Side-chain changes in a nanobody modelled against a bacterial endonuclease

The target is a bacterial endonuclease, or possibly one domain of it, and the binder is a 126-residue nanobody.

Target sequence: MMKHGYVYILTNKKHGTLYIGVTSDLPKRIHQHREGLIDGFTKNYGLKSLVYYEAHDDITDAIQREKQMKKWRRSWKIELIESMNPLWLDLYNGLHGFPLSRE

Starting nanobody: QVQLQESGGGLVQAGGSLRLSCAASGSIFRIALEGWYRQAPGKEREFVAGILSDGNPLYADSVKGRFTISRDNAKNTVYLQMNSLKPEDTAVYYCAVTILRLSPGGKKPKRPKQYWGQGTQVTVSS

In silico complex, binder last:
């Protein structure tokens, strides 16, 4: 049985500092970042804005994708963000991912 | 190749409503964003509204609360319901779809590919 995975990008502002992560539970993980519940780079730099995410049917594909993306030039990361999110809006409030939601 | 067909534009008085439609056909894989941009005379094309593959809607601040984007997956059609229209909304509206192109095996990343419709004029008179 495949476990879904998500690759995501956080920032502090348009064209700001970028953090790439991977998770099986995107709404929960982003909530933790926004509340400062994860120590480290994102907390220290205030990276709370979700500006990009992509779903994968198998989390192992998401992990591999995340590793590839971490090696990209900054300009490629920005181009990817803008392909989904031209205005760099915070995508958190529009997530439909809580397990109890019904259509 | 993706083909996009817009409809629903026209002339309307301020305070009125229009509904734009964008029907997509062709080979559609891994959609990043579907939605609308607009361009008024003498201005740059700007993002208006879009919908992500999971249904997460995005709106520019200038249209939030007045415009609603939705998608009918069975018809591969995206709709933009435009209410409380203002003269400032006058523009050519372009439907667009952006598709991710993955690079399996760690190869050089491919750029996302964007497809555009021909545009439909929306004119809001005072």

The site comprises target strand residues Y52 to E54, helical positions including R65, W76, E79, L80, S83, M84 and G94, and loop residues including W72, P86 and L91. Numbering is sequential along each chain and follows no antibody scheme. All structures and changes in binding are computed predictions, not measurements. Each mutant is compared with the parent sequence, the best design up to that point.

1. N56→M + Q114→R is predicted to bind better and becomes the parent sequence. In CDR2, N56 hydrogen-bonds to target Y53 and the L91 backbone and rests on G94. Methionine gives up the bonds but lies against Y53, L91, G94 and L95, a largely nonpolar patch that plausibly suits it. In CDR3, R114 brushes target E82 and S83, where glutamine has no lasting contact. Either mutation could contribute.

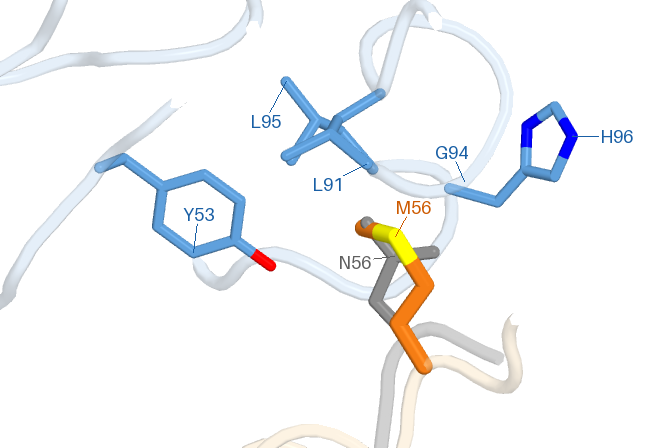
N56→M, with the old side chain in gray, the new one in orange, and target residues, including Y53, L91, G94 and L95, in blue. Only one of the repeated predictions is pictured each time, with dashes for its possible hydrogen bonds; the text follows the consensus of the predictions, so the two can differ.

2. R30→Y + D54→G ranks far lower and is discarded. Binder position 30, in CDR1, loses its hydrogen bond to the backbone of target A55. In CDR2, removing the D54 side chain eliminates both packing and a hydrogen bond with target Y53. Neither replacement finds a stable partner.

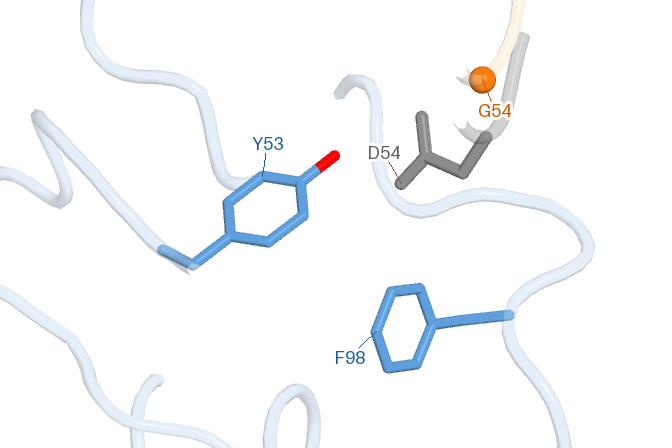
D54→G beside target Y53 and F98.

3. L102→F + R114→N ranks level with the parent sequence, which is retained. In CDR3, phenylalanine lies against target R65, which leucine only grazes, while N114 loses the faint contact with target E82 and S83. Either both changes matter little or they cancel.

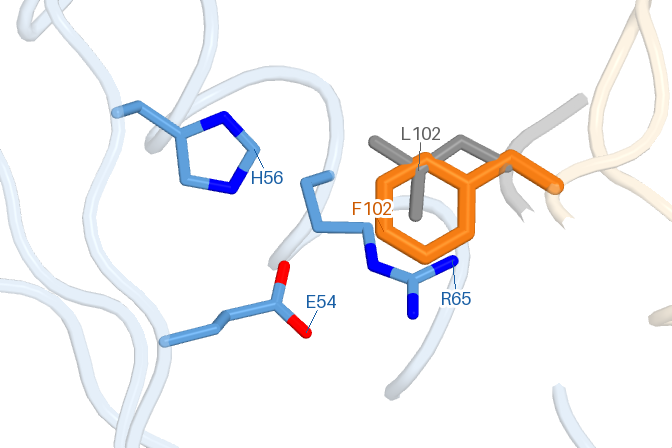
L102→F near target E54, H56 and R65.

4. R30→Q + P104→Q leaves the modelled interaction essentially unchanged and is not adopted. The hydrogen bond to target A55 disappears again, as does the marginal contact of CDR3 residue P104 with target Q68. That bond therefore seems dispensable, which points toward D54→G in mutant 2, although an effect of tyrosine at position 30 cannot be excluded.

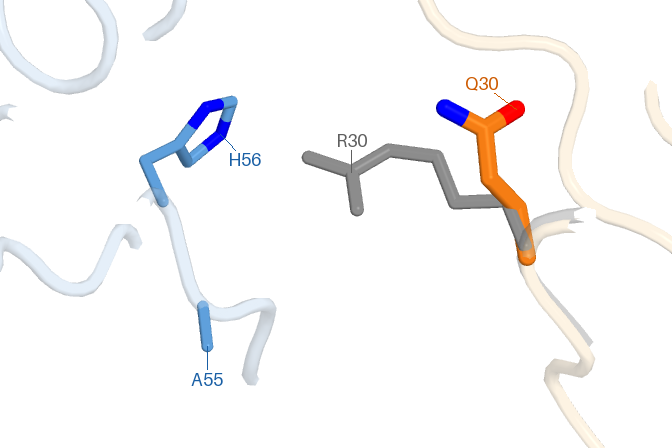
R30→Q near target A55 and H56.

5. L52→M + Y59→H, both in CDR2, is predicted to bind worse and is rejected. Methionine meets target Y53 and M84 just as leucine does. Y59 skims target L87 and L89, and histidine only L89. Such similar contacts do not explain the decline.

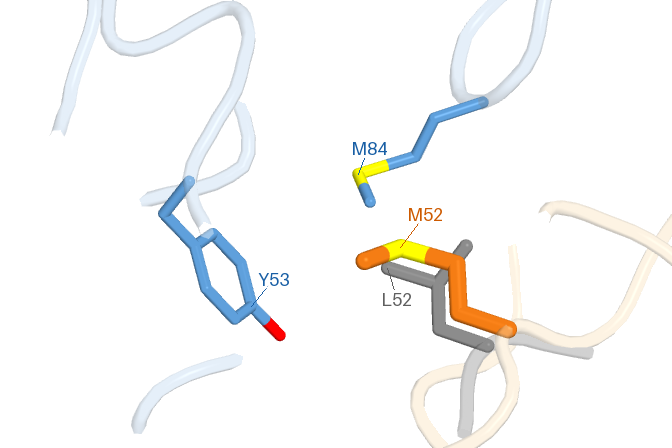
L52→M with target Y53 and M84.

6. M56→Q + G106→L ranks about the same, so the parent sequence stands. Glutamine gives up packing on target Y53 and L95, keeps L91 and G94, and restores the hydrogen bonds that asparagine made. Polar bonding can apparently substitute for some nonpolar contact here. In CDR3, L106 loses glycine's slight touch on target Q68.

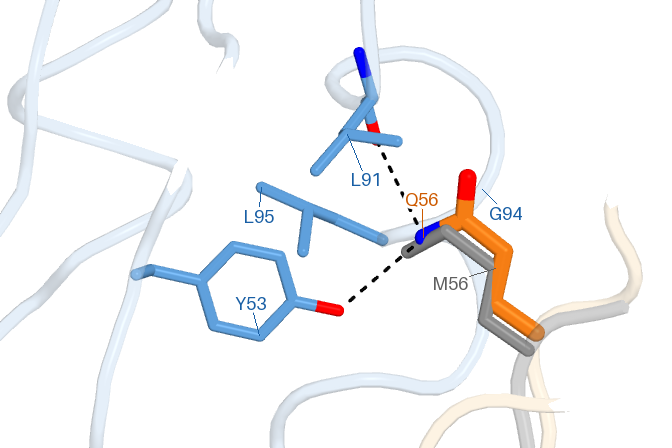
M56→Q among target Y53, L91, G94 and L95.

7. L33→W + P109→V ranks much worse and is set aside. In the parent sequence, L33 of CDR1 sits on target M84 and P86, and P109 of CDR3 on target W72 and W76. The mutant cannot be placed reliably, so its contacts are unknown. Tryptophan may be too bulky for the leucine's space.

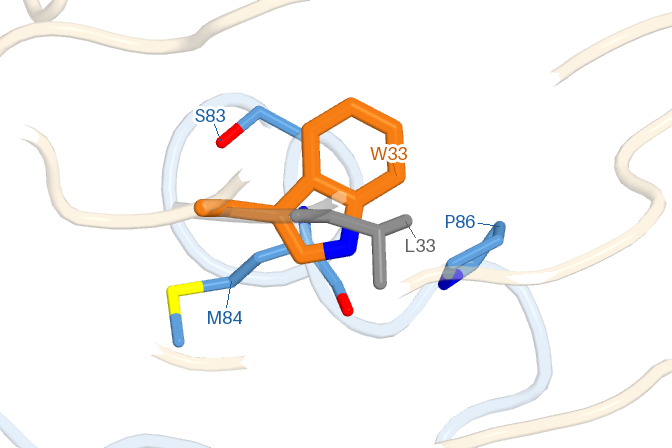
L33→W near target S83, M84 and P86.

8. D54→W + G105→L is predicted to destabilize the complex and is dropped. Tryptophan touches target Y53 without aspartate's hydrogen bond. Binder L52 and M56 both lose Y53, and M56 also loses L95, suggesting that the large ring displaces its neighbours. New CDR3 contacts, of L105 with target Q64 and P112 with target L80, evidently do not compensate.

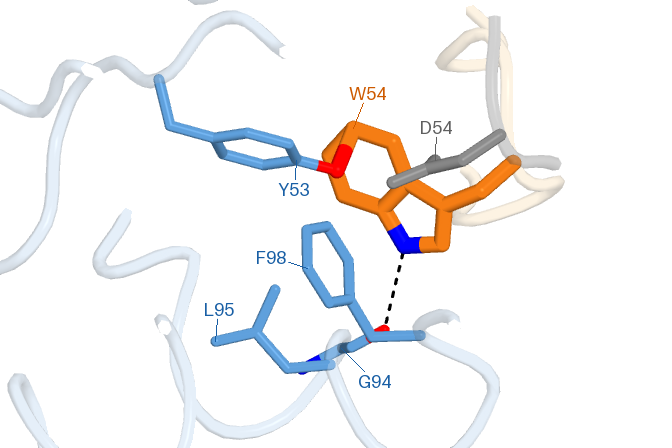
D54→W beside target Y53, G94, L95 and F98.

9. M56→R + P109→G ranks far below the parent sequence and goes no further. No dependable binding geometry emerges. Arginine would bring a charge to the patch around target L91 and L95, while glycine would remove the ring resting on target W72 and W76 and loosen CDR3. Either could be responsible.

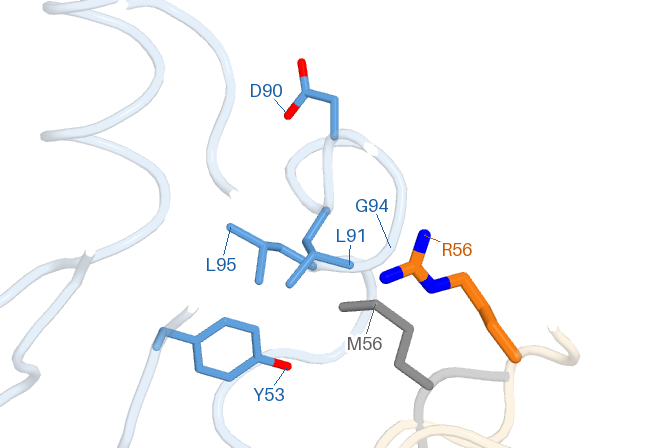
M56→R near target Y53, D90, L91, G94 and L95.

10. L52→W + L58→Y is predicted to bind much worse and is not kept. These CDR2 leucines cover target Y53 and M84, and target L89 and L91, respectively. With aromatic rings at both positions, the arrangement of the complex becomes uncertain, perhaps because the surface is overcrowded.

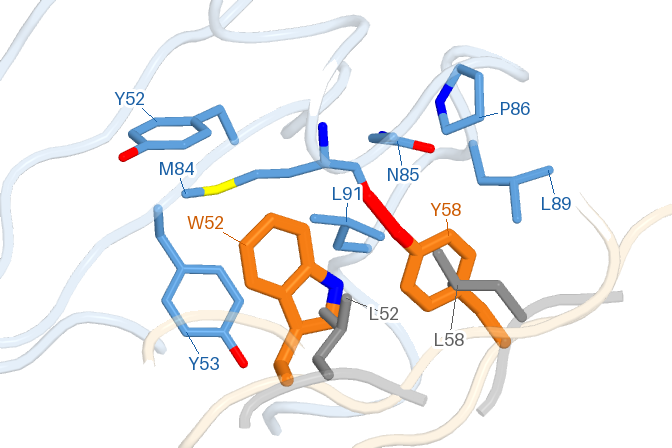
L52→W + L58→Y with target residues including Y53, M84, L89 and L91.

11. With L33→G + T98→D, the modelled interaction gets much weaker, and the parent sequence is retained. Glycine loses target P86 and scarcely reaches M84. In CDR3, D98 hydrogen-bonds to target S83, which threonine simply rests on, and touches M84. The nanobody shifts, gaining contacts with target R65, N85 and the S83 backbone but giving up others with W76, L87 and L89. Losing a nonpolar anchor and placing a charge beside M84 are both plausible causes.

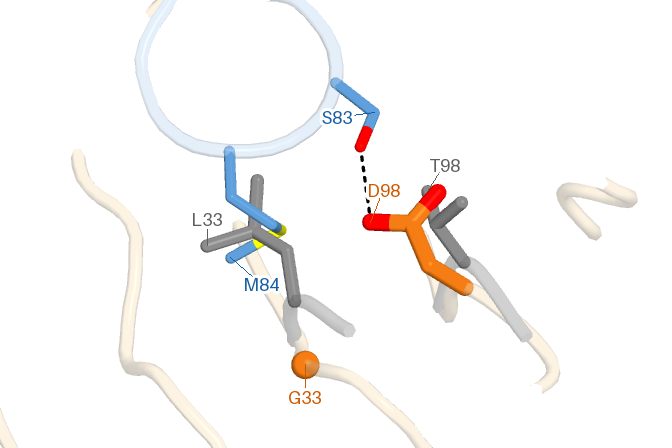
L33→G + T98→D at target S83 and M84, with the old binder superimposed on the new pose.

12. P109→V + K110→L is predicted to stabilize the complex and becomes the new parent sequence. Valine keeps target W72 but releases W76. Whereas K110 has no persistent contact, L110 hydrogen-bonds through its backbone to target R65. Binder R111 now lies against both tryptophans, losing its packing on target E79 but keeping their salt bridge, and P112 engages target L80. The gain probably reflects a resettling of CDR3, since arginine pairs well with aromatic faces. Valine's acceptance here also implicates L33→W in mutant 7.

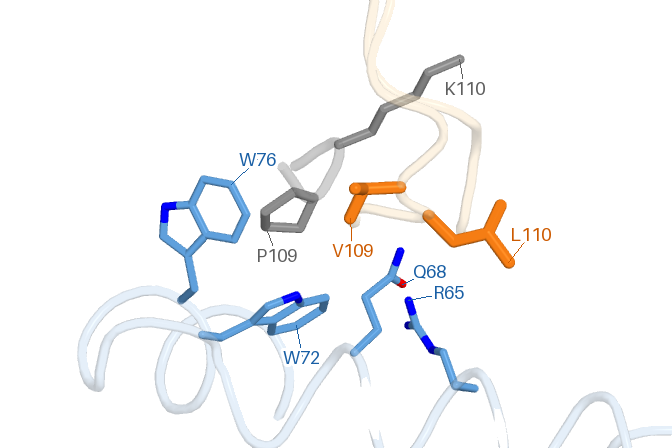
P109→V + K110→L near target R65, Q68, W72 and W76.

13. L33→Y + L110→W ranks far worse and is abandoned. The model finds no trustworthy placement. The mutations enlarge both the residue on target M84 and P86 and the one whose backbone bonds to target R65. As in mutant 7, an aromatic ring at binder position 33 may not fit, though W110 could share the blame.

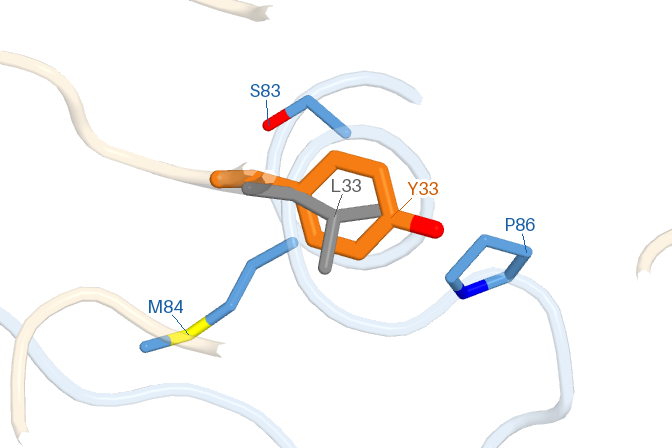
L33→Y near target S83, M84 and P86, with the mutant superimposed on the parent's pose.

14. Y59→W + L110→P is predicted to bind worse, leaving the parent sequence in place. W59 remains peripheral to target L87 and L89. Proline contacts target W72 and L80, but the backbone bond to R65 is gone. Binder R111 leaves both tryptophans and P112 leaves L80, despite new contacts from binder A32, L100 and V109. Proline's constrained backbone may undo the CDR3 arrangement of mutant 12.

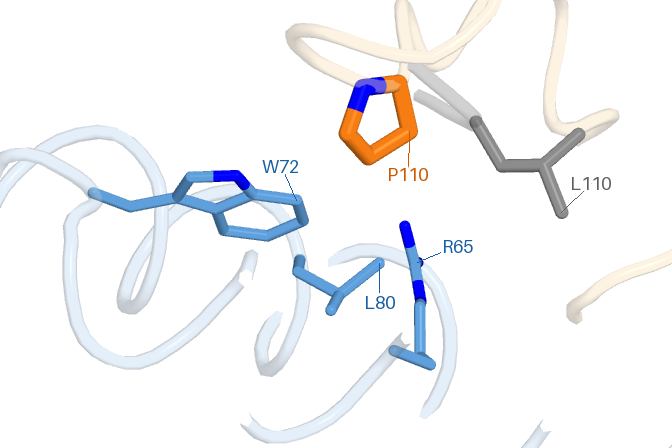
L110→P with target R65, W72 and L80.

15. L52→F + V109→T ranks much lower and is rejected. The binding mode is too uncertain to assign contacts. Phenylalanine adds bulk against target Y53 and M84, echoing mutant 10, while threonine introduces a hydroxyl where valine meets target W72. Their effects cannot be separated.

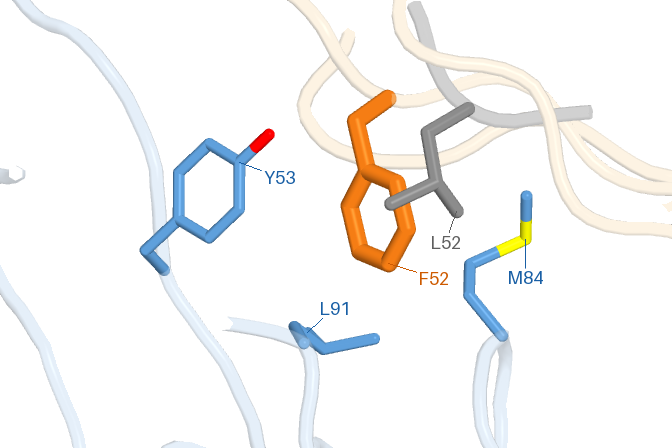
L52→F near target Y53, M84 and L91.

16. K108→R + P112→D is predicted to destabilize the complex greatly and is discarded. Binder position 108 merely exchanges a glancing contact with target Q68 for one with W72. Proline spans target E79, L80 and S83, but aspartate retains only S83. The nanobody moves, and its R111 loses both tryptophans. Repulsion from E79 or the loss of proline's rigid, nonpolar ring could account for this.

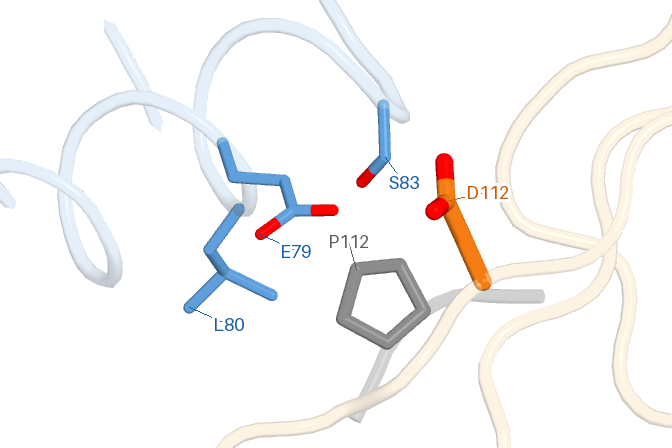
P112→D beside target E79, L80 and S83.

17. Y59→F + P112→R ranks far lower and is not carried forward. No well-defined complex is obtained. Binder position 59 only borders target L87 and L89, making the loss of proline from target E79, L80 and S83 the likelier cause. Since both charges fare badly at position 112, shape may matter more than charge.

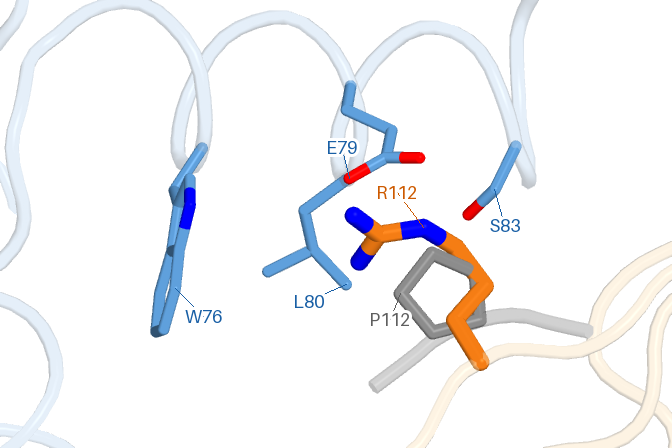
P112→R near target W76, E79, L80 and S83, with the mutant overlaid on the parent's pose.

18. For D54→Y + V109→I, the modelled interaction gets far weaker, and the parent sequence stays. Isoleucine keeps valine's contact with target W72. Tyrosine reaches target Y53, G94, L95 and F98 and bonds to the L91 backbone, but the hydrogen bond to Y53 is lost. Binder R30 regains target A55 and L52 gains target L91, yet L52 and M56 lose the same contacts as in mutant 8. The ring's broad reach apparently comes at its neighbours' expense.

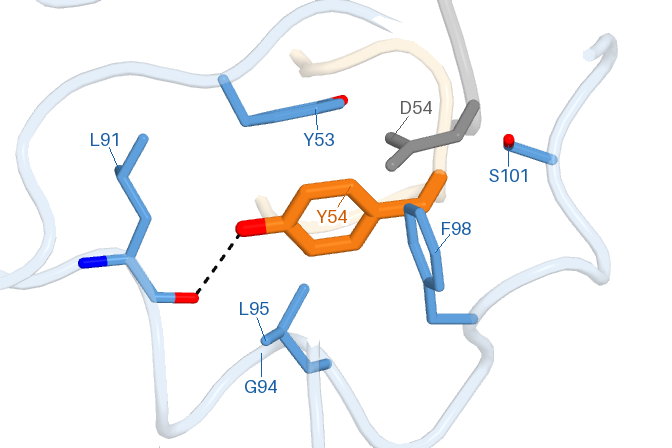
D54→Y among target residues including Y53, L91, G94, L95 and F98.

19. L100→V + R111→A is predicted to bind far worse and is dropped. The mutant has no convincing position on the target. Binder L100 only grazes target Y52, E54, R65 and L80, whereas R111 supplies the salt bridge to target E79 and lies on W72 and W76. Alanine can replace neither role and is the more probable cause.

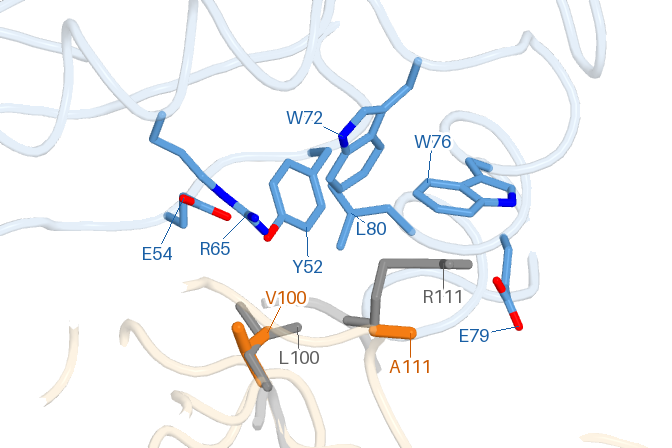
L100→V + R111→A near target residues including R65, W72, W76 and E79, with the mutant overlaid on the parent's pose.

The best design is mutant 12, which carries N56→M + Q114→R + P109→V + K110→L. It ranks higher than the starting nanobody, and its interface is predicted with confidence.

Final sequence: QVQLQESGGGLVQAGGSLRLSCAASGSIFRIALEGWYRQAPGKEREFVAGILSDGMPLYADSVKGRFTISRDNAKNTVYLQMNSLKPEDTAVYYCAVTILRLSPGGKKVLRPKRYWGQGTQVTVSS

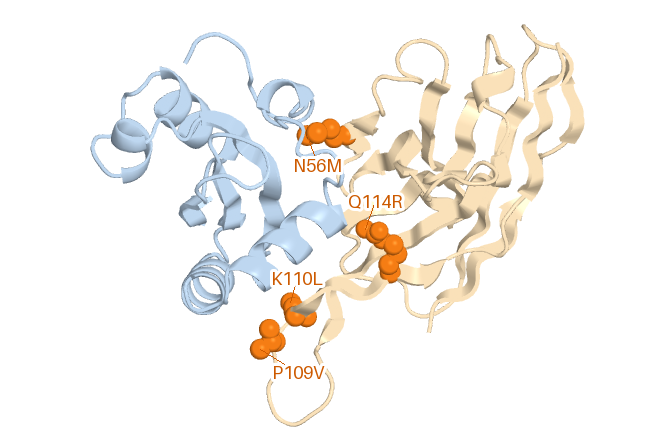
The final complex, with the target in pale blue, the binder in pale orange, and side chains that differ from the start as orange spheres.

The predictions favor moderately sized nonpolar side chains around target Y53, M84 and P86. Binder L33 and L52 fill this role, supported by A32, L58 and framework F47, while T98 rests on target S83. Aspartate is preferred at binder position 54, where it hydrogen-bonds to target Y53, and methionine or glutamine at 56, facing target L91 and G94. In CDR3, they favor valine at 109 against target W72, paired with leucine at 110, whose backbone bonds to target R65. Arginine at 111 joins target W72, W76 and E79, and proline at 112 covers target E79, L80 and S83. Binder positions 30, 102, 104, 106 and 114 appear more tolerant.

Because every mutation was tested in a pair, individual preferences remain inferences. The predictions argue against aromatic residues at binder positions 33, 52 and 54, glycine at 33 or 54, proline at 110, a charge at 112, and shortening R111.